Side-chain swaps in an antibody Fv against VPS28

A glutamate on a target helix is the most distinctive residue of this site, with all three heavy-chain CDR loops of the starting antibody converging on it. The target is the N-terminal domain of VPS28 (vacuolar protein sorting-associated protein 28 homolog) from Schizosaccharomyces pombe. All structures and binding effects here are predicted by computation, and none is measured in a laboratory.

Target sequence: EYYDLNLLEKETSEENNFHTKNQQVREDLSILYSILVALEQLEKAFTKDAVSTSDFNSTCELLIQQWESCFSDERVTQAFGSFEDFCSKYRLQCPRAIKRIQEGISDERSQ

Starting Fv: VH: QVQLVQSGAEVKKPGASVKVSCKASGYTFRNYHIHWVRQAPGQGLEWMGYINTRFGAKKYNEKFRGKATMTSDTSASTAYMELSSLRSDDTAVYYCARALTMFTSMDYWGQGTTVTVSS VL: DIVMTQSPSTLSASVGDRVTITCKASQDVSSSLAWYQQKPGKAPKLLISDASSLESGVPSRFSGSGSGTEFTLTISSLQPDDFATYFCQQYKYIRYTFGQGTKLEIK

In silico complex, binder last:
């Protein structure tokens, strides 16, 4: 129990590389996680008809823009590797968000 | 009809710069990323980077960081790539191509722009 | 970088032949693999996305299969228009990489 907590902290520190980098990498991880959770909840709300199509599209665009801006930073790719590596390493439970990022913003605006 | 039309062939001396254009038509320009891919004579394809035309976000293959600068002009539906400090080994055909997201294949390509760098 | 290795580098075949081109990834790329056809002096043309999804307008004699690290492009009955160079490309990882190409020549 006690040693398990120390091992988990050690593994998390090594995977984040934050102990050898500045505070910025830890902030990047927090931002990326927050964006994915928000997008996951937005997708769930849209599936339940709890948000309008207009509100979904505008919020989705903002979240994807924020995610792409953060994840395409060289600092982030050096720290976390591929998007799939990032999701696996931190065991993210955001399947709808991940799918949305992979599929991009839809053609609704062209219609 | 989706079409990407690139600017014409360029012959440059070492040390010069060149700016290649890629004008898109037949689709909503801001919905797709524009990638740049080079092909040196007799060789395969090498990814140089992409630009997200909606948000302006860019990703460079590290090999071309400092060599290539990608921009876009949404009002003109045109992407640009500038190559600086040209050397003879920059001689290649440069393609633009679109992809829906940074996680999708490149479904339409420009015809290519040949850049020749010679003394 | 993920290295994409194609085999063979050159393939000689006759009209009507069944041909298979292999692409190996140095690590798992799931199904995020595309095949392109390039004829001399022309831009690459997308044939197959997601390892096996045939692009619109591409003849049904083309097919793709595989996932993970090993993928194949198959042309079931070779036509004169199919003599070209073929490239695979992974897009699971943002630093996208292409195979070195397979030149398909008329025998």
């Amino acid at each position: 129990e006690y040693y398990d907590l120390n091992l988990l902290e050690k593994e998390t520190s090594e995977e984040n590389n934050f102990h050898t980098k500045n505070q910025q990498v830890r902030e990047d991880l927090s931002i990326l996680y927050s964006i994915l959770v928000a997008l996951e909840q937005l997708e769930k709300a849209f599936t339940k008809d709890a948000v309008s199509t207009s509100d979904f599209n505008s919020t989705c665009e903002l979240l994807i823009q924020q995610w792409e801006s953060c994840f395409s930073d060289e600092r982030v790719t050096q720290a976390f590797g591929s998007f799939e590596d990032f999701c696996s390493k931190y065991r993210l439970q955001c399947p709808r968000a991940i799918k949305r990022i992979q599929e991009g913003i839809s053609d609704e605006r062209s219609q | 009809q989706v079409q990407l039309v690139q600017s014409g062939a360029e012959v440059k001396k070492p040390g010069a710069s060149v700016k290649v254009s890629c004008k898109a038509s037949g689709y909503t320009f801001r919905n797709y990323h524009i990638h740049w891919v080079r092909q040196a004579p007799g060789q395969g394809l090498e990814w140089m980077g992409y630009i997200n035309t909606r948000f302006g976000a860019k990703k460079y293959n590290e090999k071309f960081r400092g060599k290539a600068t990608m921009t876009s002009d949404t009002s003109a539906s045109t992407a640009y790539m500038e190559l600086s400090s040209l050397r003879s080994d920059d001689t290649a055909v440069y393609y633009c191509a679109r992809a829906l997201t940074m996680f999708t294949s490149m479904d339409y390509w420009g015809q290519g722009t040949t850049v020749t760098v010679s003394s | 970088d993920i290295v994409m290795t194609q085999s063979p580098s050159t393939l000689s075949a006759s009209v009507g032949d069944r041909v298979t081109i292999t692409c190996k990834a140095s690590q798992d790329v799931s199904s995020s693999l595309a095949w392109y056809q390039q004829k001399p002096g022309k831009a690459p043309k997308l044939l197959i996305s997601d390892a096996s999804s045939l692009e619109s307008g591409v003849p049904s004699r083309f097919s793709g299969s595989g996932s993970g690290t090993e993928f194949t492009l198959t042309i079931s009955s070779l036509q004169p228009d199919d003599f070209a160079t073929y490239f695979c490309q992974q897009y699971k990882y943002i630093r996208y990489t292409f195979g070195q190409g397979t030149k398909l020549e008329i025998k």

Numbering is sequential along each chain, with no antibody scheme. The glutamate, target E68, hydrogen-bonds to heavy-chain H33 and N52 and touches heavy-chain M102. Nearby, heavy-chain F55 lies across target E61, I64, Q65 and I105. Each step is made on, and compared with, the incumbent, the best design so far.

Step 1. Heavy-chain F103Y with light-chain S30K and Y93T is predicted to bind far worse. In the starting design, heavy-chain F103 rests on target W67 and F83, light-chain Y93 meets target S82, and light-chain S30 grazes target E84. The variant has no reliable pose. A hydroxyl added to an aromatic contact could be costly, but the three swaps cannot be separated.

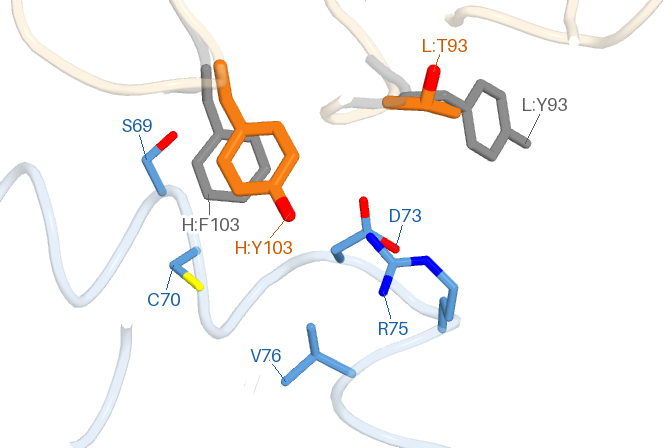
Heavy-chain F103Y and light-chain Y93T near target S69, C70, D73, R75 and V76, with the old binder overlaid on the new pose, old side chains gray, new ones orange and target residues blue. Dashes in these pictures mark polar contacts in a single prediction; a bond that most other predictions lack is treated as absent in the text.

Step 2. Heavy-chain H33Y, F55Y and K58Y together improve predicted binding, and this variant becomes the incumbent. Y33 keeps the hydrogen bond to target E68, Y55 narrows its packing to target Q65, and Y58 brushes target S72. Elsewhere, heavy-chain K59 gains packing against target T77, and heavy-chain T101 against target Q102. The benefit may come from this broader fit, though no single swap can be credited.

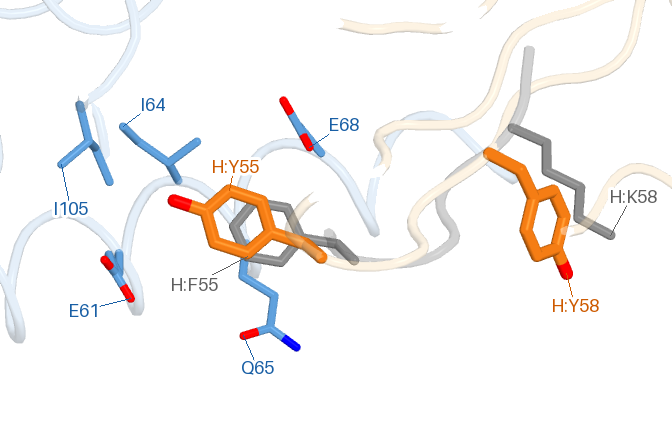
Heavy-chain F55Y and K58Y, with target E61, I64, Q65, E68 and I105.

Step 3. Heavy-chain Y33R and L100K plus light-chain K92F give far worse predicted binding. The new heavy-chain cations replace residues beside target E68 and E103, which looks complementary, yet the model cannot place the antibody with confidence. One possible cost lies at light-chain 92, where phenylalanine cannot reproduce the lysine's salt bridge to target E84.

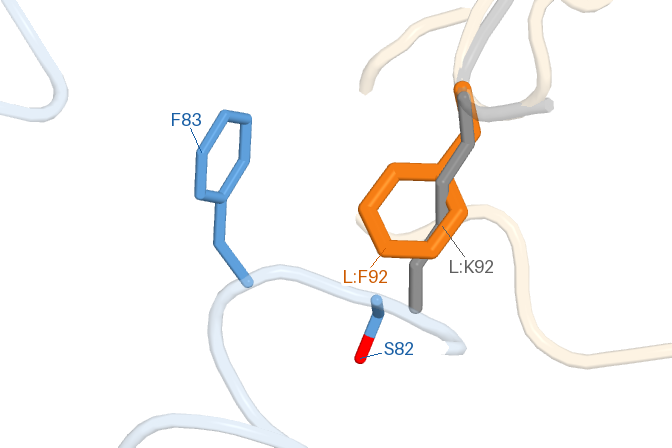
Light-chain K92F near target S82 and F83, with the old binder overlaid on the new pose.

Step 4. With light-chain I94Y alone, the design is predicted to bind worse. The CDR-L3 isoleucine sits against target F71 and T77. Tyrosine keeps T77 and hydrogen-bonds to target E74, but leaves F71, and light-chain R95 loses its salt bridge to E74. A compact hydrophobic side chain seems to suit this spot, since even new polar contacts from the heavy chain do not compensate.

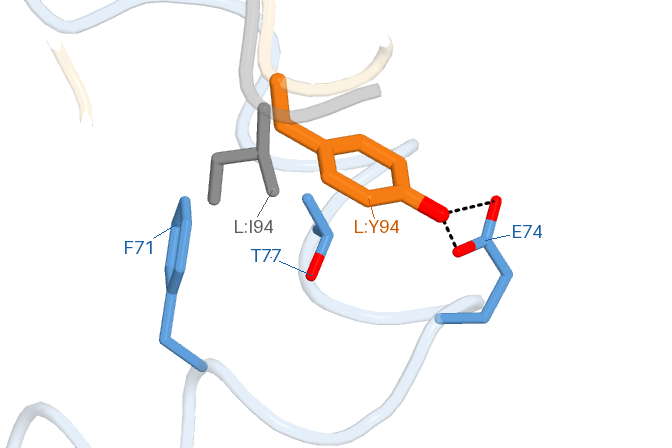
Light-chain I94Y among target F71, E74 and T77.

Step 5. Light-chain K92S and Y93R weaken predicted binding. Serine gives up the salt bridge to target E84 and only skims target G81 and S82. Arginine pairs with target D85, but the tyrosine it replaces already hydrogen-bonds there while covering G81, S82 and D85. The likely net effect is a relocated charge pair and less packing on this target loop.

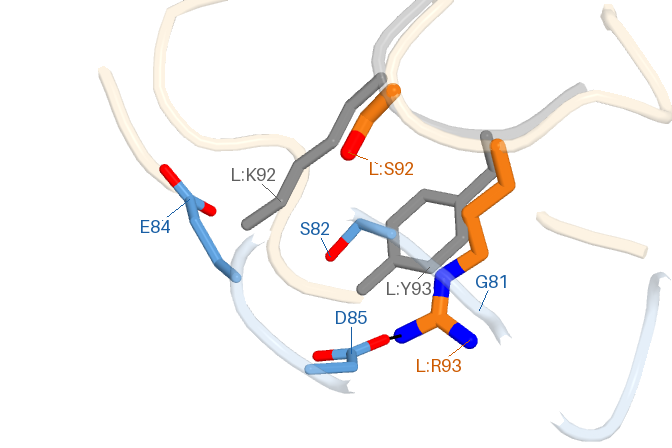
Light-chain K92S and Y93R beside target G81, S82, E84 and D85.

Step 6. Heavy-chain Y33H and Y55F restore two starting residues, and the result is predicted to bind worse. H33 still hydrogen-bonds to target E68, and F55 reaches target E61 and I105 as well as Q65. However, the pose shifts, and heavy-chain K59 loses its salt bridge to target E74 and its packing on T77. Those losses may outweigh the local gain.

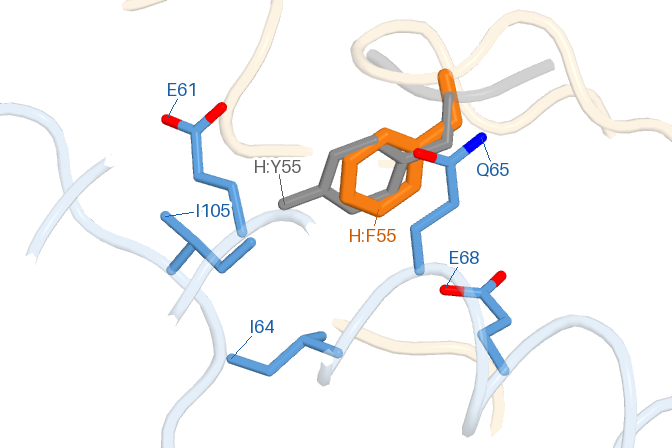
Heavy-chain Y55F, with target E61, I64, Q65, E68 and I105.

Step 7. After heavy-chain Y55F, Y58K and T101R, predicted binding is far worse. In the incumbent, T101 in CDR-H3 fits against target Q102 and E103 and hydrogen-bonds to the Q102 backbone. Arginine may be too long for such a close approach, but with three swaps and no dependable pose, that remains a guess.

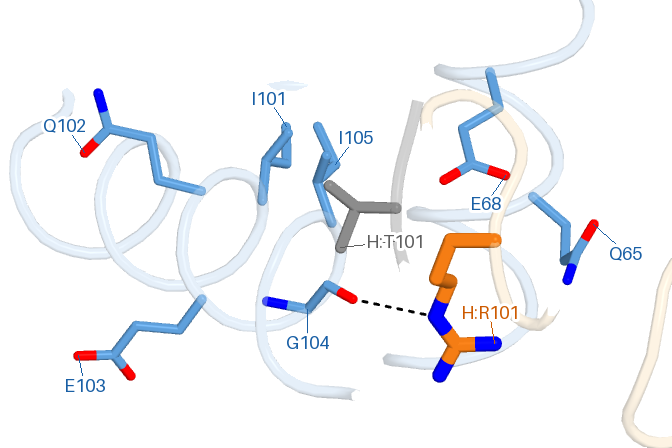
Heavy-chain T101R near target Q65, E68 and the stretch from I101 to I105.

Step 8. The heavy-chain pair N52S and Y55F is predicted to bind far worse. Before the swaps, N52 hydrogen-bonds to target E68 and Y55 leans on target Q65; afterward, no convincing complex forms. Serine can also donate a hydrogen bond and phenylalanine keeps the ring, so the contacts do not explain so large a drop.

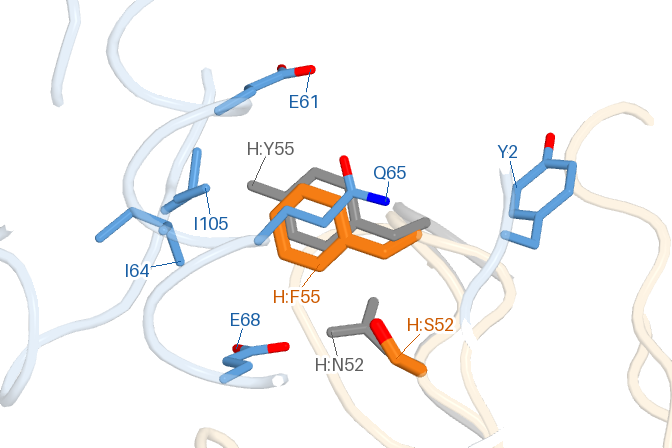
Heavy-chain N52S and Y55F near target E61, I64, Q65, E68 and I105, with the old binder overlaid on the new pose.

Step 9. Heavy-chain Y55F, A57I and T104S yield a design predicted to bind better, and all three carry forward. F55 spreads over target E61, I64, Q65 and I105, a surface of aliphatic side chains and the carbon stems of polar ones. I57 packs against target E68 and S69, where alanine hardly reaches, while S104 drops a faint contact with target Q102. Heavy-chain R30 also gains salt bridges to target E61 and D107. Fuller CDR-H2 packing plausibly helps, although no swap is tested alone.

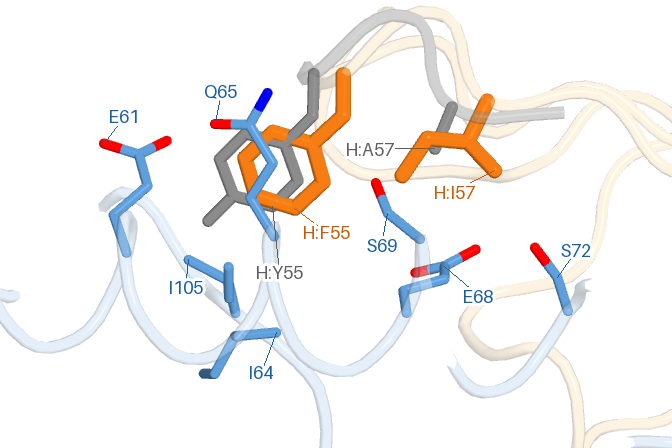
Heavy-chain Y55F and A57I, with target E61, I64, Q65, E68, S69, S72 and I105.

Step 10. The single swap heavy-chain Y58P makes predicted binding far worse. Neither residue holds a steady contact with the target, so the effect is presumably indirect, with proline restricting the CDR-H2 backbone in a way that suits the current loop sequence poorly. Heavy-chain R30 loses its salt bridges and heavy-chain Y33 its packing on target E68, although heavy-chain T28 and N31 find target D107 and S106.

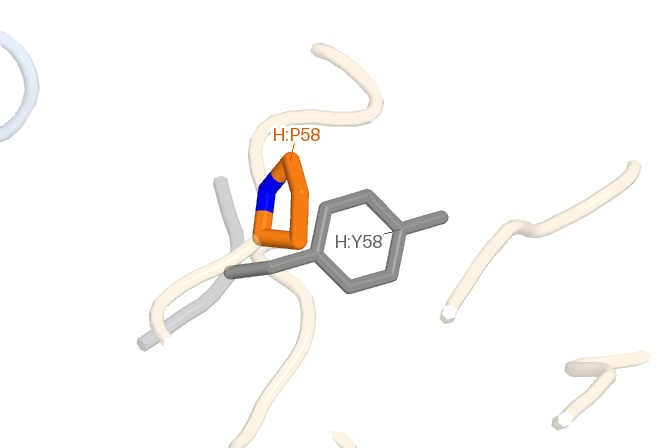
Heavy-chain Y58P, with no target residue near enough to draw.

Step 11. Heavy-chain F55T and I57N, combined with light-chain Y93H, are predicted to bind far worse. The heavy-chain swaps put polar groups where hydrophobic ones cover the target helix from E61 to S69. The light-chain swap shortens the residue that reaches target D85. Lost packing is a reasonable inference, but the new pose is too uncertain to confirm it.

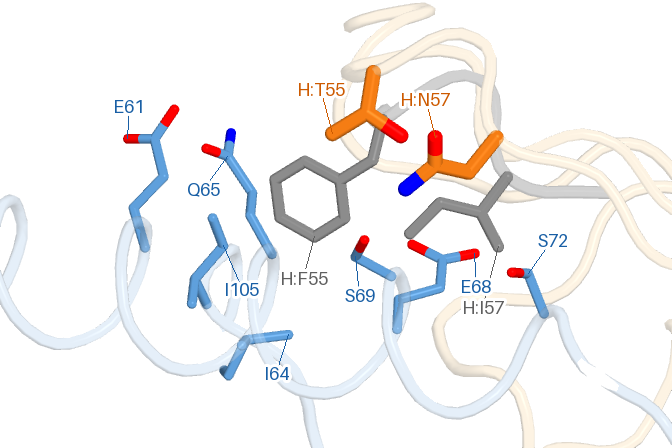
Heavy-chain F55T and I57N, with target E61, I64, Q65, E68, S69, S72 and I105.

Step 12. Predicted binding falls steeply with heavy-chain R30Q, N31A and M102H. Glutamine lacks the charge that pairs R30 with target E61 and D107, and histidine is stiffer and more polar than the methionine lying on target W67 and E68. N31 makes only glancing contact in the incumbent. The other two swaps are therefore likelier causes, though no trustworthy pose emerges.

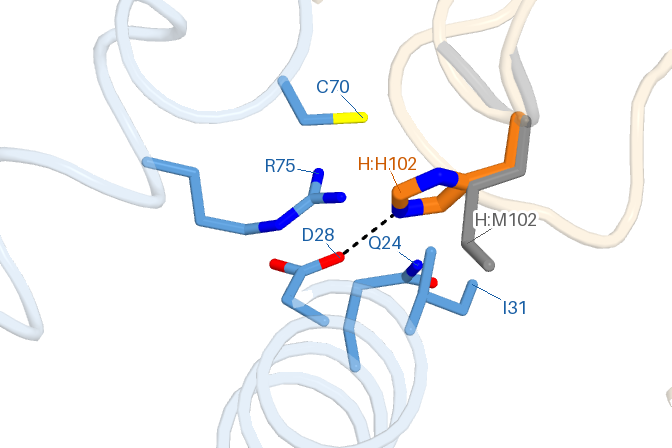
Heavy-chain M102H near target Q24, D28, I31, C70 and R75, with the old binder overlaid on the new pose.

Step 13. A variant with heavy-chain Y33H, Y58P and M106L is predicted to bind far worse. Of the replaced residues, only Y33 steadily touches the target, packing against E68 and hydrogen-bonding to it. The variant has no well-defined pose. The proline from step 10 is a suspect, again in a loop that carries heavy-chain N52.

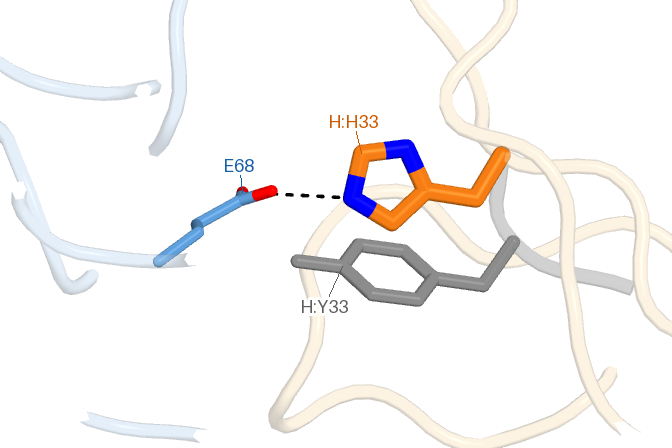
Heavy-chain Y33H beside target E68.

Step 14. Heavy-chain Y33H and N52S with light-chain S32K leave predicted binding worse than the incumbent's. S52 keeps a hydrogen bond to target E68 without the asparagine's packing, and H33 now scarcely meets that glutamate. Light-chain K32 only grazes target E84. Heavy-chain R30 and R54 also lose their salt bridges to target D107, so the hold appears looser at both E68 and D107.

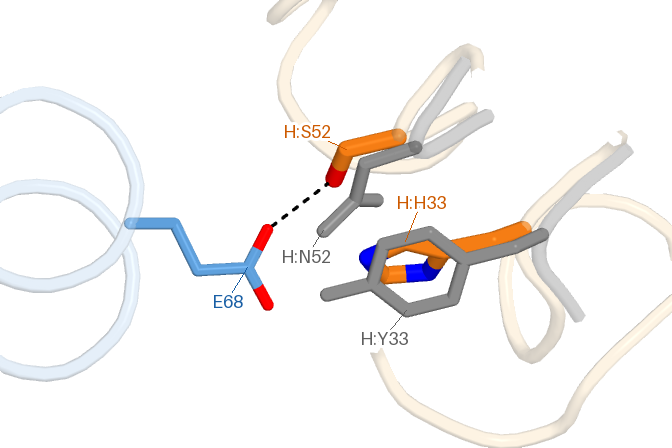
Heavy-chain N52S and Y33H around target E68.

Step 15. Heavy-chain N52S and Y58P, made together, are predicted to bind better and give the new incumbent. S52 hydrogen-bonds to target E68, and P58 lightly touches target S72. Heavy-chain R54 gains a hydrogen bond to the target I105 backbone, and heavy-chain F55 and K59 gain packing on target E68 and T77, while heavy-chain F103 leaves target W67. This design differs from step 10 only at position 52, so serine is what makes the proline acceptable. Perhaps the smaller side chain lets the stiffened loop settle against the helix.

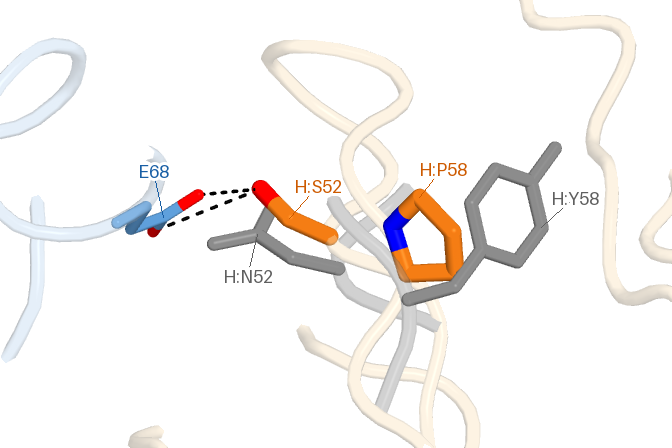
Heavy-chain N52S and Y58P, with target E68.

Step 16. Heavy-chain S52N, P58K and F103R bring far worse predicted binding. The first two restore starting residues near target E68 and S72. The third puts a charge where phenylalanine nestles against target F71 and F83. No credible pose remains. As in step 1, a more polar residue at 103 accompanies a large loss, which suggests a need for a nonpolar ring without isolating it.

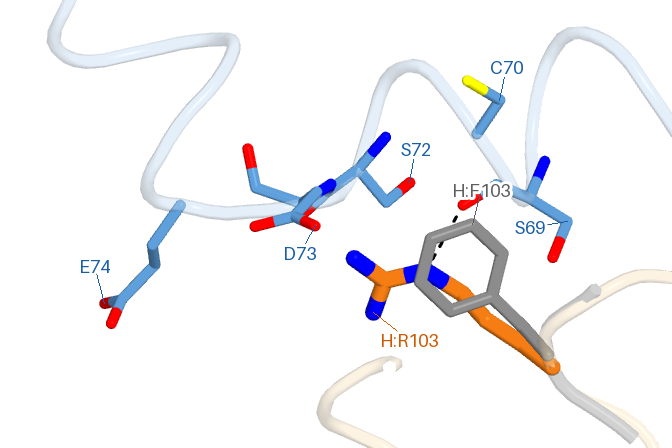
Heavy-chain F103R near target S69, C70, S72, D73 and E74, with the old binder overlaid on the new pose.

Step 17. On its own, heavy-chain Y33H is predicted to bind better, and it joins the incumbent. Histidine keeps the hydrogen bond to target E68 but not the tyrosine's packing. Along CDR-H1, T28 now hydrogen-bonds to target E108, and N31 meets target S106 and the D107 backbone. The smaller ring may let this loop seat more closely. The same swap appears in the poorer variants of steps 6, 13 and 14, none of which has both heavy-chain S52 and P58, so its value probably depends on context.

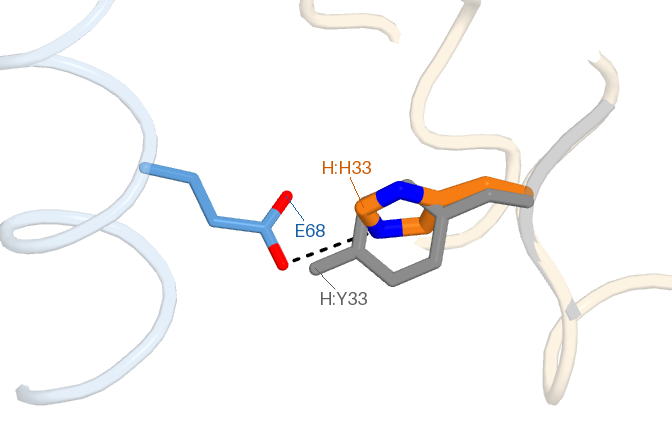
Heavy-chain Y33H next to target E68.

Step 18. With heavy-chain R54N and K59Y, the antibody is predicted to bind far worse. R54 forms salt bridges to target E61 and D107 and holds target I105, whereas asparagine offers only a hydrogen bond to E61. K59 pairs with target E74 and hydrogen-bonds to T77 and the F71 backbone, whereas tyrosine moves to target S72. The pose shifts, and heavy-chain R30 loses its salt bridges too. Removing positive charge from this acidic interface is the likely cause.

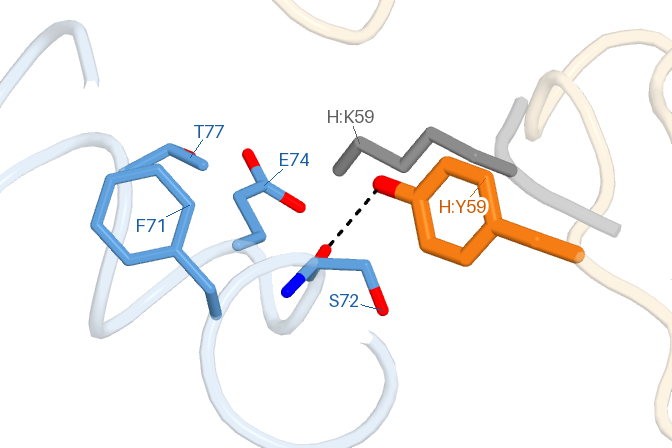
Heavy-chain K59Y among target F71, S72, E74 and T77.

The best design overall is the incumbent from step 17. It is predicted to bind far better than the start, with a confidently modelled interface. Its net swaps are heavy-chain N52S, A57I, K58P and T104S, and the light chain is unchanged.

Final Fv: VH: QVQLVQSGAEVKKPGASVKVSCKASGYTFRNYHIHWVRQAPGQGLEWMGYISTRFGIPKYNEKFRGKATMTSDTSASTAYMELSSLRSDDTAVYYCARALTMFSSMDYWGQGTTVTVSS VL: DIVMTQSPSTLSASVGDRVTITCKASQDVSSSLAWYQQKPGKAPKLLISDASSLESGVPSRFSGSGSGTEFTLTISSLQPDDFATYFCQQYKYIRYTFGQGTKLEIK

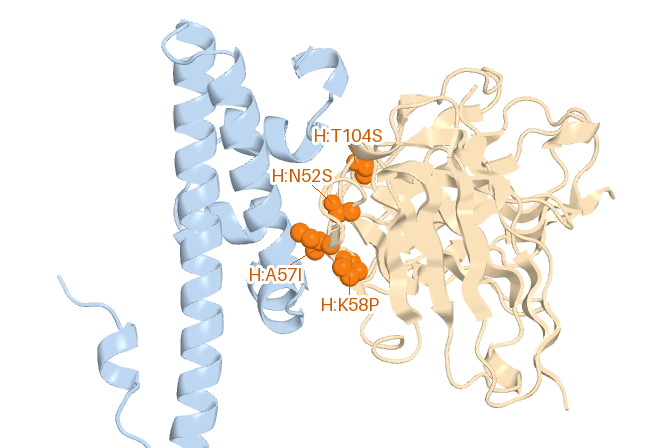
The whole final complex, with the target pale blue, the binder pale orange and side chains that differ from the start as orange spheres.

Against this target, the predictions favor neutral hydrogen-bond donors at E68, supplied by heavy-chain H33 and S52, with hydrophobic side chains around them. Heavy-chain F55, I57 and M102 cover the helix bearing E68, heavy-chain F103 meets target F83, and compact light-chain I94 fits target F71 and T77.

At the rim, they favor long cations facing the target's acids: heavy-chain R30 and R54 for E61 and D107, heavy-chain K59 for E74, and light-chain K92 for E84. Light-chain Y93 supplies both a ring and a hydroxyl at target D85, while the small polar heavy-chain T28, N31 and T101 suit the target stretch from Q102 to E108.

The predictions disfavor variants that remove those cations, put charges at heavy-chain 33, 101 or 103, or make the hydrophobic contacts more polar, although most of that evidence comes from combined swaps. Heavy-chain 33, 52 and 58 are best chosen as a set: proline at 58 is favored only with serine at 52, and histidine at 33 improves on tyrosine once both are in place.